How can a binder grip a surface where greasy leucines and a tyrosine ring sit among charged arginines and backbone groups available for hydrogen bonding? That is the problem posed by this largely helical site on the DUF222 domain-containing protein of Nocardia terpenica. All structures and binding effects here are computer predictions, not laboratory measurements.

Target sequence: MNDSDTALLPTAHQLMEAIAGKHGDDPLLRTVATLLPLNKQRFMTLGTLLGRELPARAEQIYQAGAVLTSAVVGLSRAAHTIDCLVAQRLMNLPSPPDTPYTTAHVGELAAMLGFFRAREDAGQILGHPPDPSEQTSLCEAYTQLRCQLLAGKLRPRHPGPAPTPTATRQWS

Starting minibinder, 65 residues: MSSKEILERKIERIAFILFEDAKETGPEPSKRGRKIIKKLEELYDESISDGKRNEILDFILENFE

Predicted complex (target, then binder):
């Protein structure tokens, strides 16, 4: 692995450090860092709306709907920004003309890591941390995707237009 | 997809309905919003199963989405 490959896409370790708030000036890693507070918001409001928390009052339930929607939209927008940056960084990487596009998005994998970390932080406080094999599996999936993208064996999926709050349609 | 992920996706769809309601009516829920909230309050039953949670969420989606 050479330094130019590392500069194009972060490693799984760099993603986890960025989620934990340990990042430099890299715009991709700064966007990754926004995933944790959004996922904490998502985790907590899912708990409220699914009746997994202390009983909420009607006002809290109503407000939780808006808060969860804002978190989901924010996560989709951050994931889209990550995918745009990945596509930009890889656009000059040579690949054969029949190279397939990935079915997975880097932004989606990063958001899933952020959600695991949010659950881990909550579970540590409550004494019920999630199964660490989920993080291992996500990191392995990202590392495989990163290697195939850098090798030119997959092209990054085109990120499309920026997400909007009209998300009643299921896009992925 | 796990049964947990199915429940979470359903609740995110319901959250969007409440979000749209709040955009139109402000902090006070509409009549529809109040019905959805009342049904969601059933999820705080101590003995509720994931199967019953699914039924409650499906009812909301079938009647209010």
């Amino acid at each position: 692995m050479n330094d130019s490959d590392t500069a194009l896409l972060p490693t799984a370790h760099q993603l986890m450090e960025a989620i934990a708030g340990k990042h430099g000036d890299d715009p991709l890693l700064r966007t990754v860092a926004t995933l944790l507070p959004l996922n904490k918001q998502r985790f907590m409001t899912l708990g409220t709306l699914l009746g997994r928390e202390l009983p909420a009052r009607a006002e809290q339930i109503y407000q939780a709907g808006a808060v969860l929607t804002s978190a989901v939209v924010g996560l989709s927008r951050a994931a889209h920004t990550i995918d745009c940056l990945v596509a930009q960084r890889l656009m000059n990487l040579p690949s054969p003309p029949d190279t397939p596009y990935t079915t997975a998005h880097v932004g989606e994998l990063a958001a899933m890591l952020g959600f695991f970390r949010a659950r881990e932080d909550a579970g540590q406080i409550l004494g019920h941390p999630p199964d660490p094999s989920e993080q291992t599996s996500l990191c392995e999936a990202y590392t495989q995707l990163r290697c195939q993208l850098l090798a030119g064996k997959l092209r990054p999926r085109h990120p499309g237009p920026a997400p909007t709050p009209t998300a009643t349609r299921q896009w992925s | 997809m796990s049964s947990k992920e199915i429940l979470e996706r359903k609740i995110e769809r319901i959250a969007f309905i409440l979000f749209e309601d709040a955009k139109e009516t402000g902090p006070e829920p509409s009549k529809r919003g109040r019905k959805i909230i009342k049904k969601l309050e059933e999820l705080y039953d101590e003995s509720i199963s994931d199967g019953k949670r699914n039924e409650i969420l499906d009812f909301i989606l079938e009647n209010f989405e």

Swaps always refer to binder residues, and each variant is built on the running best and compared with it.

## Arg53Tyr

What does Arg53Tyr do in helix 3, where the arginine hydrogen-bonds to the backbone of target Leu50?

The predicted effect is strongly negative, and the swap is dropped. No reliable binding pose emerges, perhaps because a rigid ring cannot reach that backbone as flexible arginine does.

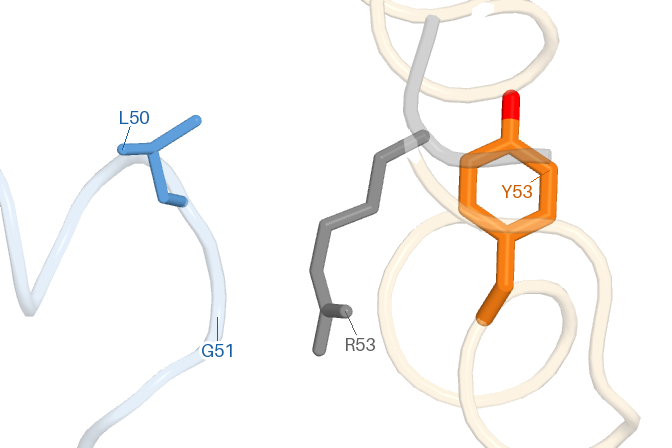
Arg53Tyr is overlaid on the earlier pose, with the old side chain gray, the new one orange, and target Leu50 and Gly51 blue. These views use one predicted model apiece and draw its polar contacts as dashes; the discussion ignores those that don't recur across predictions.

## Asp21Lys

Binder Asp21, in helix 1, lies against target Tyr62 and hydrogen-bonds to it, so what follows from Asp21Lys?

The modelled interaction gets much weaker, leaving the binder's placement uncertain. A likely reason is that lysine cannot accept a hydrogen bond from the tyrosine hydroxyl. Aspartate stays.

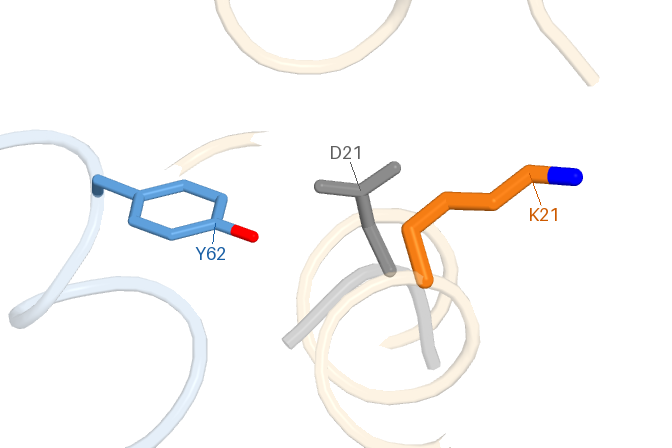
Asp21Lys is overlaid on the earlier pose beside target Tyr62.

## Phe16Met

How does Phe16Met fare, replacing a helix 1 residue that touches target Pro165 and Thr166 and makes a backbone hydrogen bond to Thr69?

It brings a large predicted loss and is discarded. No convincing complex forms in the model, which suggests that a greasy chain cannot stand in for a flat ring here.

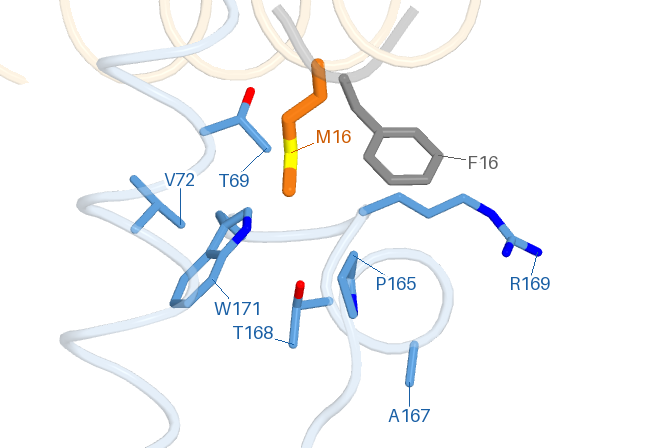
Phe16Met appears with target residues including Thr69, Pro165 and Arg169.

## Glu8Lys/Tyr44Ala

Binder Glu8 touches target Leu46 and forms a salt bridge with Arg52. Binder Tyr44, in helix 2, hydrogen-bonds to the target's Thr48 backbone and covers its loop at Gly51, Leu54, Pro55 and Ala56. What comes of Glu8Lys/Tyr44Ala?

The pair is predicted to weaken binding greatly and is not kept. The pose is unresolved; charge repulsion, the missing ring or both could be responsible.

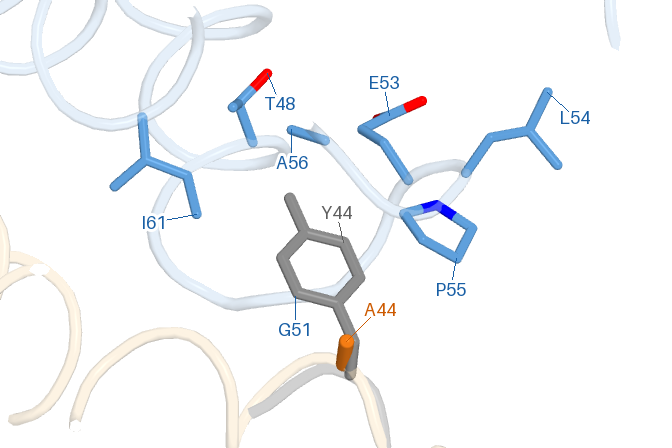
Tyr44Ala is overlaid on the earlier pose near target Thr48, Leu54 and Pro55.

## Phe19Trp

What happens with Phe19Trp, where the helix 1 phenylalanine rests on target Ala66, Thr69 and Pro165?

The modelled interface improves, and this variant becomes the running best. Tryptophan meets the same residues, so its broader ring probably covers the patch more fully.

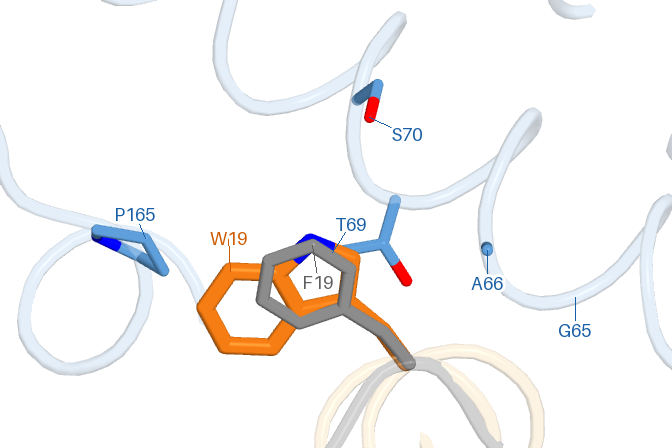
Phe19Trp is shown with target Ala66, Thr69 and Pro165.

## Glu8Tyr

In the running best, binder Glu8 touches target Leu46 but no longer shows its salt bridge. What does Glu8Tyr do?

In this background the predicted effect is strongly negative, so glutamate stays. The model cannot place the binder with confidence, and the contacts do not explain why.

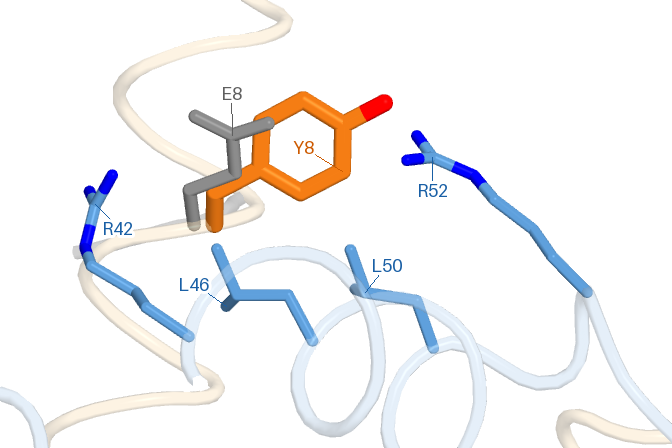
Glu8Tyr is overlaid on the earlier pose among target Arg42, Leu46, Leu50 and Arg52.

## Ile11Ala

Binder Ile11, in helix 1, presses against target Leu46, Leu49 and Leu50, so how does Ile11Ala turn out?

It is predicted to strengthen binding and joins Phe19Trp in the running best. Alanine touches only target Leu50. The smaller side chain may let the helix settle more comfortably against the leucines, despite making less contact itself.

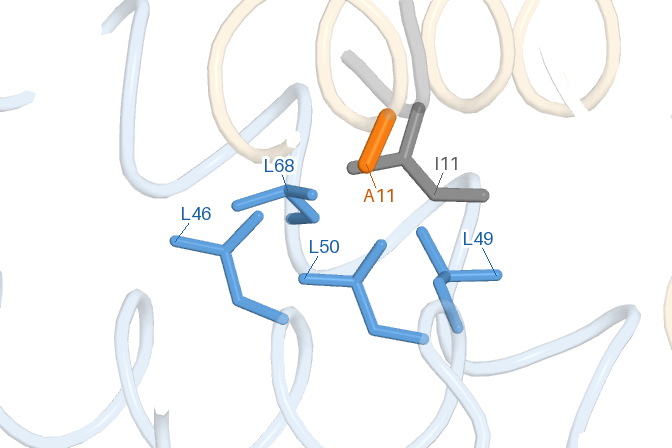
Ile11Ala faces target Leu46, Leu49, Leu50 and Leu68.

## Ala22Lys

What is the effect of Ala22Lys, where the helix 1 alanine sits against target Tyr62 and hydrogen-bonds to it through the backbone?

Predicted binding is about the same, and alanine is retained. Lysine keeps those contacts and adds a hydrogen bond to target Gln63, which may barely repay the cost of ordering a long side chain.

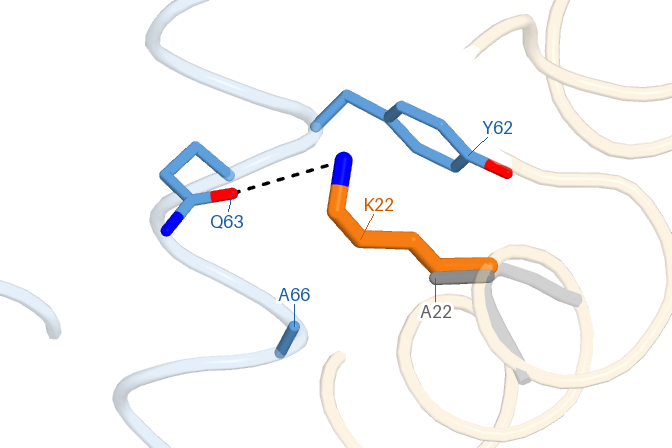
Ala22Lys appears beside target Tyr62, Gln63 and Ala66.

## Asp21Met/Leu40Phe

Binder Asp21 touches and hydrogen-bonds to target Tyr62, while binder Leu40, in helix 2, meets target Ile61. How does Asp21Met/Leu40Phe fare?

The modelled interface deteriorates sharply, with no dependable pose, and neither swap is kept. Losing the aspartate's hydrogen bond would fit the Asp21Lys result, but crowding by phenylalanine is also possible.

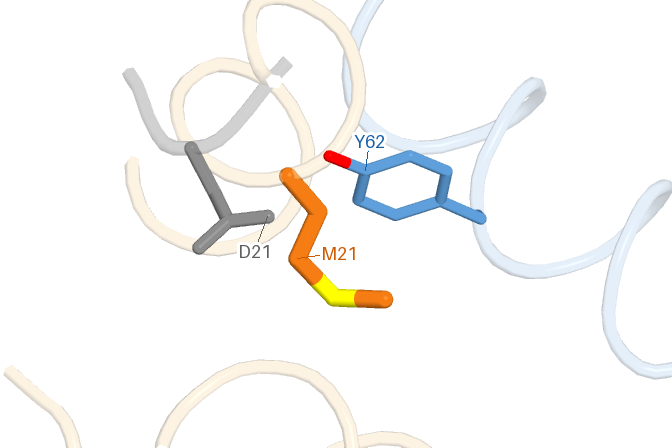
Asp21Met is overlaid on the earlier pose next to target Tyr62.

## Ile37His/Leu43Met

What does Ile37His/Leu43Met do to helix 2, where the isoleucine contacts target Ala58, Ile61 and Tyr62 and the leucine contacts target Leu50?

The predicted loss is large, and the pair is dropped. The binder finds no clear seat. Polar histidine may suit that nonpolar patch poorly, though its effect cannot be separated from methionine's.

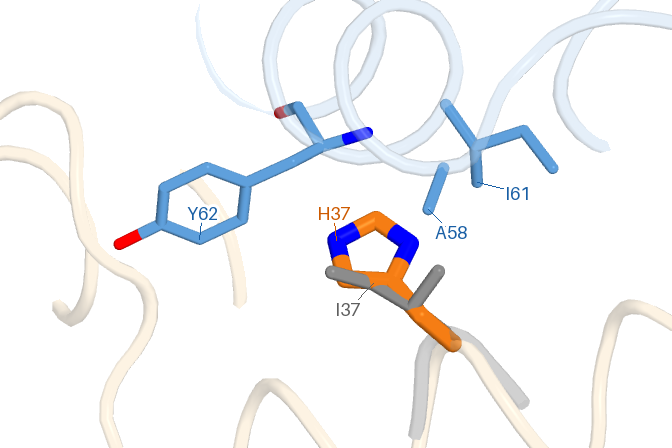
Ile37His is overlaid on the earlier pose by target Ala58, Ile61 and Tyr62.

## Ile37Val/Tyr44Gln

Binder Ile37 occupies that same patch, while binder Tyr44 hydrogen-bonds to the target's Thr48 backbone and touches its Gly51, Leu54, Pro55 and Ile61. What about Ile37Val/Tyr44Gln?

The predicted effect is roughly neutral, so the running best stands. Valine keeps the isoleucine's partners, and glutamine trades the tyrosine's contacts for a hydrogen bond to the backbone of target Ala56. The loop can apparently be held in more than one way.

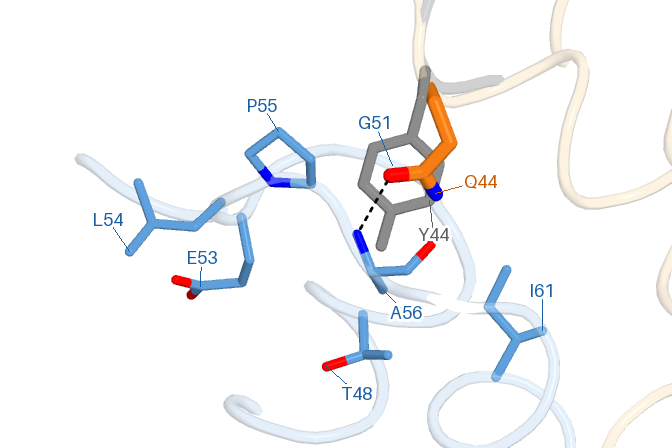
Tyr44Gln is shown with target residues including Thr48, Pro55 and Ala56.

## Glu41Ile

Binder Glu41, in helix 2, only grazes target Ala58 and Ile61, so what does Glu41Ile bring?

The modelled interaction is essentially unchanged, and the swap is not adopted. Isoleucine merely brushes target Ile61, probably lying too far out to bury much surface.

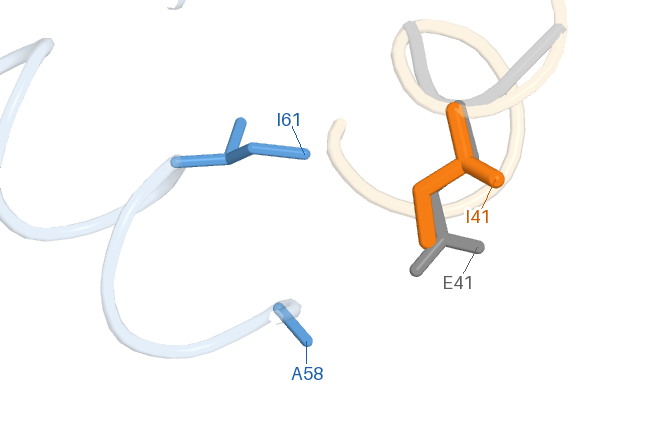
Glu41Ile appears near target Ala58 and Ile61.

## Lys4Gln/Glu8Tyr

In helix 1, binder Lys4 touches target His128 and sits near the likewise positive target Arg52, while binder Glu8 meets target Leu46. What follows from Lys4Gln/Glu8Tyr?

The result is a predicted gain, and both swaps enter the running best. Glutamine hydrogen-bonds to target Arg52, and tyrosine lies against target Leu46, Leu50 and Phe115. Relief of repulsion and wider nonpolar contact may both contribute. Glu8Tyr alone gave a large predicted loss earlier, so its value seems to depend on binder Gln4, Ala11 or both.

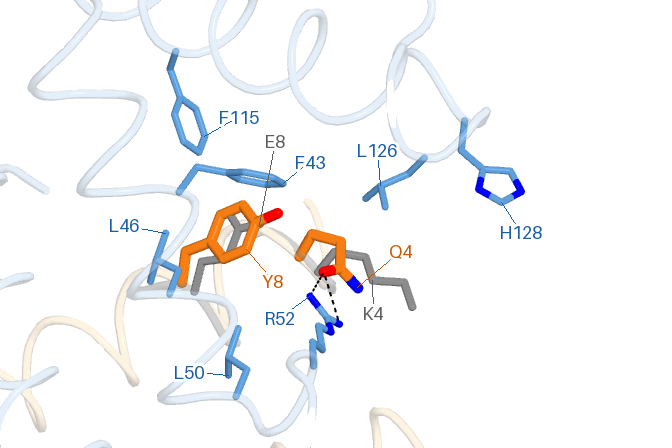
Lys4Gln/Glu8Tyr is shown with target Leu46, Leu50, Arg52, Phe115 and His128.

## Ala15Thr/Pro27Phe

Binder Ala15, in helix 1, nestles against target Gly65 and Leu68, with a backbone hydrogen bond to Thr69. Pro27, in a binder loop, skims target Tyr62. How does Ala15Thr/Pro27Phe turn out?

It is predicted to weaken binding severely and is set aside. No trustworthy pose remains. Threonine may be too bulky where the helices meet, or removing proline may alter the loop.

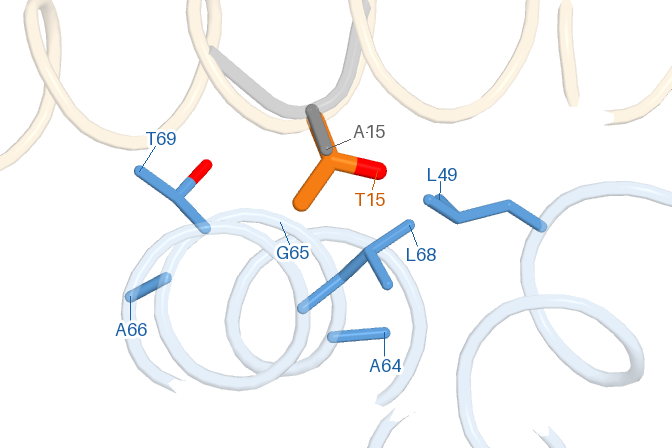
Ala15Thr is overlaid on the earlier pose by target Gly65, Leu68 and Thr69.

## Tyr8Ala

What happens when Tyr8Ala removes the ring lying against target Leu46, Leu50 and Phe115?

The modelled interaction gets weaker, so tyrosine stays. Alanine reaches only target Leu46. Elsewhere, binder Gln4 gains contact with target Leu126, and binder Tyr44 loses target Ile61. This single swap suggests that the ring's reach matters in this background.

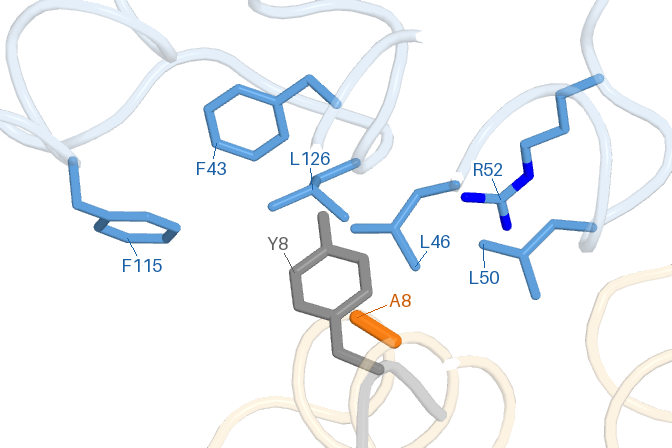
Tyr8Ala appears with target residues including Leu46, Leu50 and Phe115.

## Gln4Met/Pro29Tyr

Binder Gln4 hydrogen-bonds to target Arg52, and binder Pro29 rests on target Tyr62 from a loop. What does Gln4Met/Pro29Tyr do?

A large predicted loss rules the pair out, and the binder's position becomes uncertain. Methionine cannot match glutamine's hydrogen bonding, and tyrosine may disturb the loop; either could be the cause.

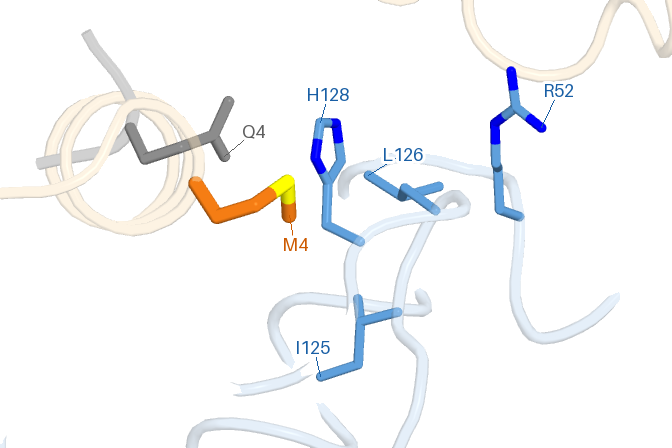
Gln4Met is shown near target Arg52, Ile125, Leu126 and His128.

## Phe16His

Binder Phe16 now touches target Pro165, Thr166 and Arg169 and retains its backbone hydrogen bond to Thr69. What comes of Phe16His?

Predicted binding holds about level, and phenylalanine remains. Histidine keeps the bond to target Thr69, adds one to the Pro165 backbone and touches Thr168. Set beside Phe16Met, this suggests that a flat ring matters more than greasiness.

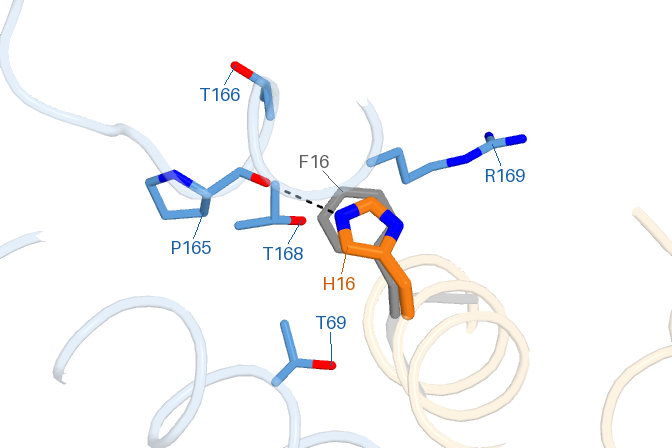
Phe16His appears with target Thr69, Pro165, Thr166, Thr168 and Arg169.

## Tyr8Phe/Leu18Ile

How does Tyr8Phe/Leu18Ile fare in helix 1, where the tyrosine meets target Leu46, Leu50 and Phe115 and the leucine meets target Tyr62 and Gly65?

The modelled interface deteriorates greatly, and the pair is dropped. The binder shifts: phenylalanine contacts target Phe43, Leu46, Phe115 and Ile125, isoleucine moves to target Leu54, and binder Gln4 switches its hydrogen bond from target Arg52 to Arg119. The missing hydroxyl or the altered branching might drive the move.

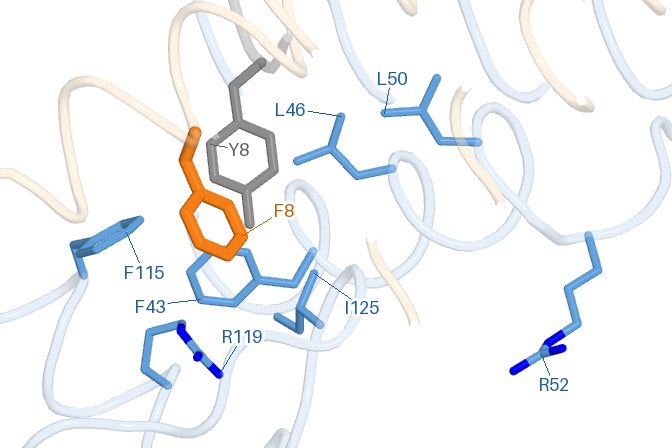
Tyr8Phe is shown with target residues including Phe43, Leu46, Phe115 and Ile125.

## Phe16Ser/Arg53Gln

Binder Phe16 engages target Thr69, Pro165, Thr166 and Arg169. Binder Arg53 hydrogen-bonds to the target's Leu50 backbone and lies against its Arg52 despite their like charges. What is the effect of Phe16Ser/Arg53Gln?

The predicted effect is strongly negative, and neither swap is kept. Serine scarcely reaches target Thr69. Glutamine hydrogen-bonds to target Arg52, which loses its salt bridge with binder Asp50. The lost ring, backbone bond and salt bridge probably outweigh the gains, which include a hydrogen bond from binder Thr25 to target Tyr62.

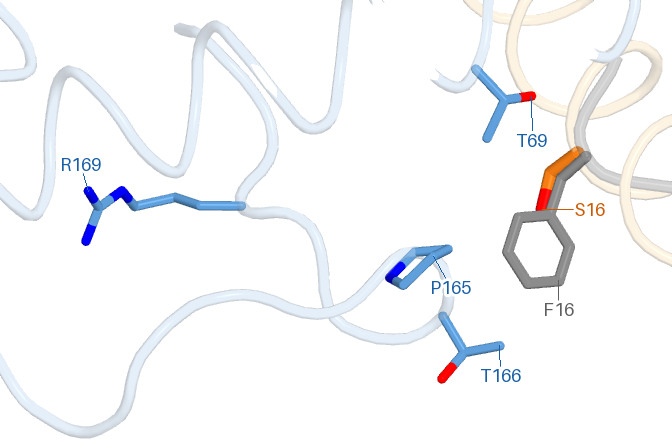
Phe16Ser appears beside target Thr69, Pro165, Thr166 and Arg169.

## What does this target want from a binder?

The best design overall carries Lys4Gln/Glu8Tyr/Ile11Ala/Phe19Trp. It shows a large predicted gain over the start, and its interface is modelled with confidence.

Final sequence: MSSQEILYRKAERIAFILWEDAKETGPEPSKRGRKIIKKLEELYDESISDGKRNEILDFILENFE

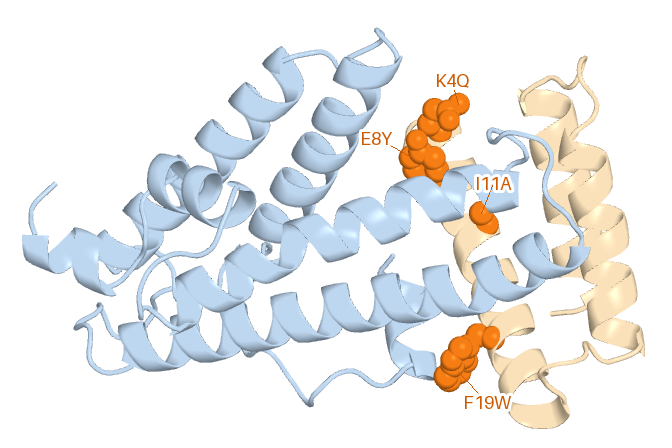
The final complex shows the target in pale blue and the binder in pale orange, with side chains that differ from the start as orange spheres.

The predictions favor an interface carried mainly by helix 1, mixing rings with small residues. The binder's rings are tyrosine at 8 against target Leu46, Leu50 and Phe115, phenylalanine or histidine at 16, and tryptophan at 19, the last two near target Thr69 and Pro165. The tyrosine is favored in the company of glutamine at 4, which bonds to target Arg52, and alanine at 11. Position 15 probably needs to stay small too.

The model also prefers aspartate at binder position 21 for target Tyr62, and arginine at 53 for the backbone of target Leu50. In helix 2, aliphatic residues at 37, 40 and 43 cover nonpolar surface, while tyrosine at 44, or glutamine when paired with valine at 37, hydrogen-bonds to target backbone. Extra contact or greasiness at 22 and 41 brings no predicted benefit.

Single swaps argue against methionine at 16, lysine at 21, tyrosine at 53 and alanine in place of the tyrosine at 8. Paired swaps add less specific warnings about changing binder Leu18 or the loop prolines, and about putting a polar residue at 37.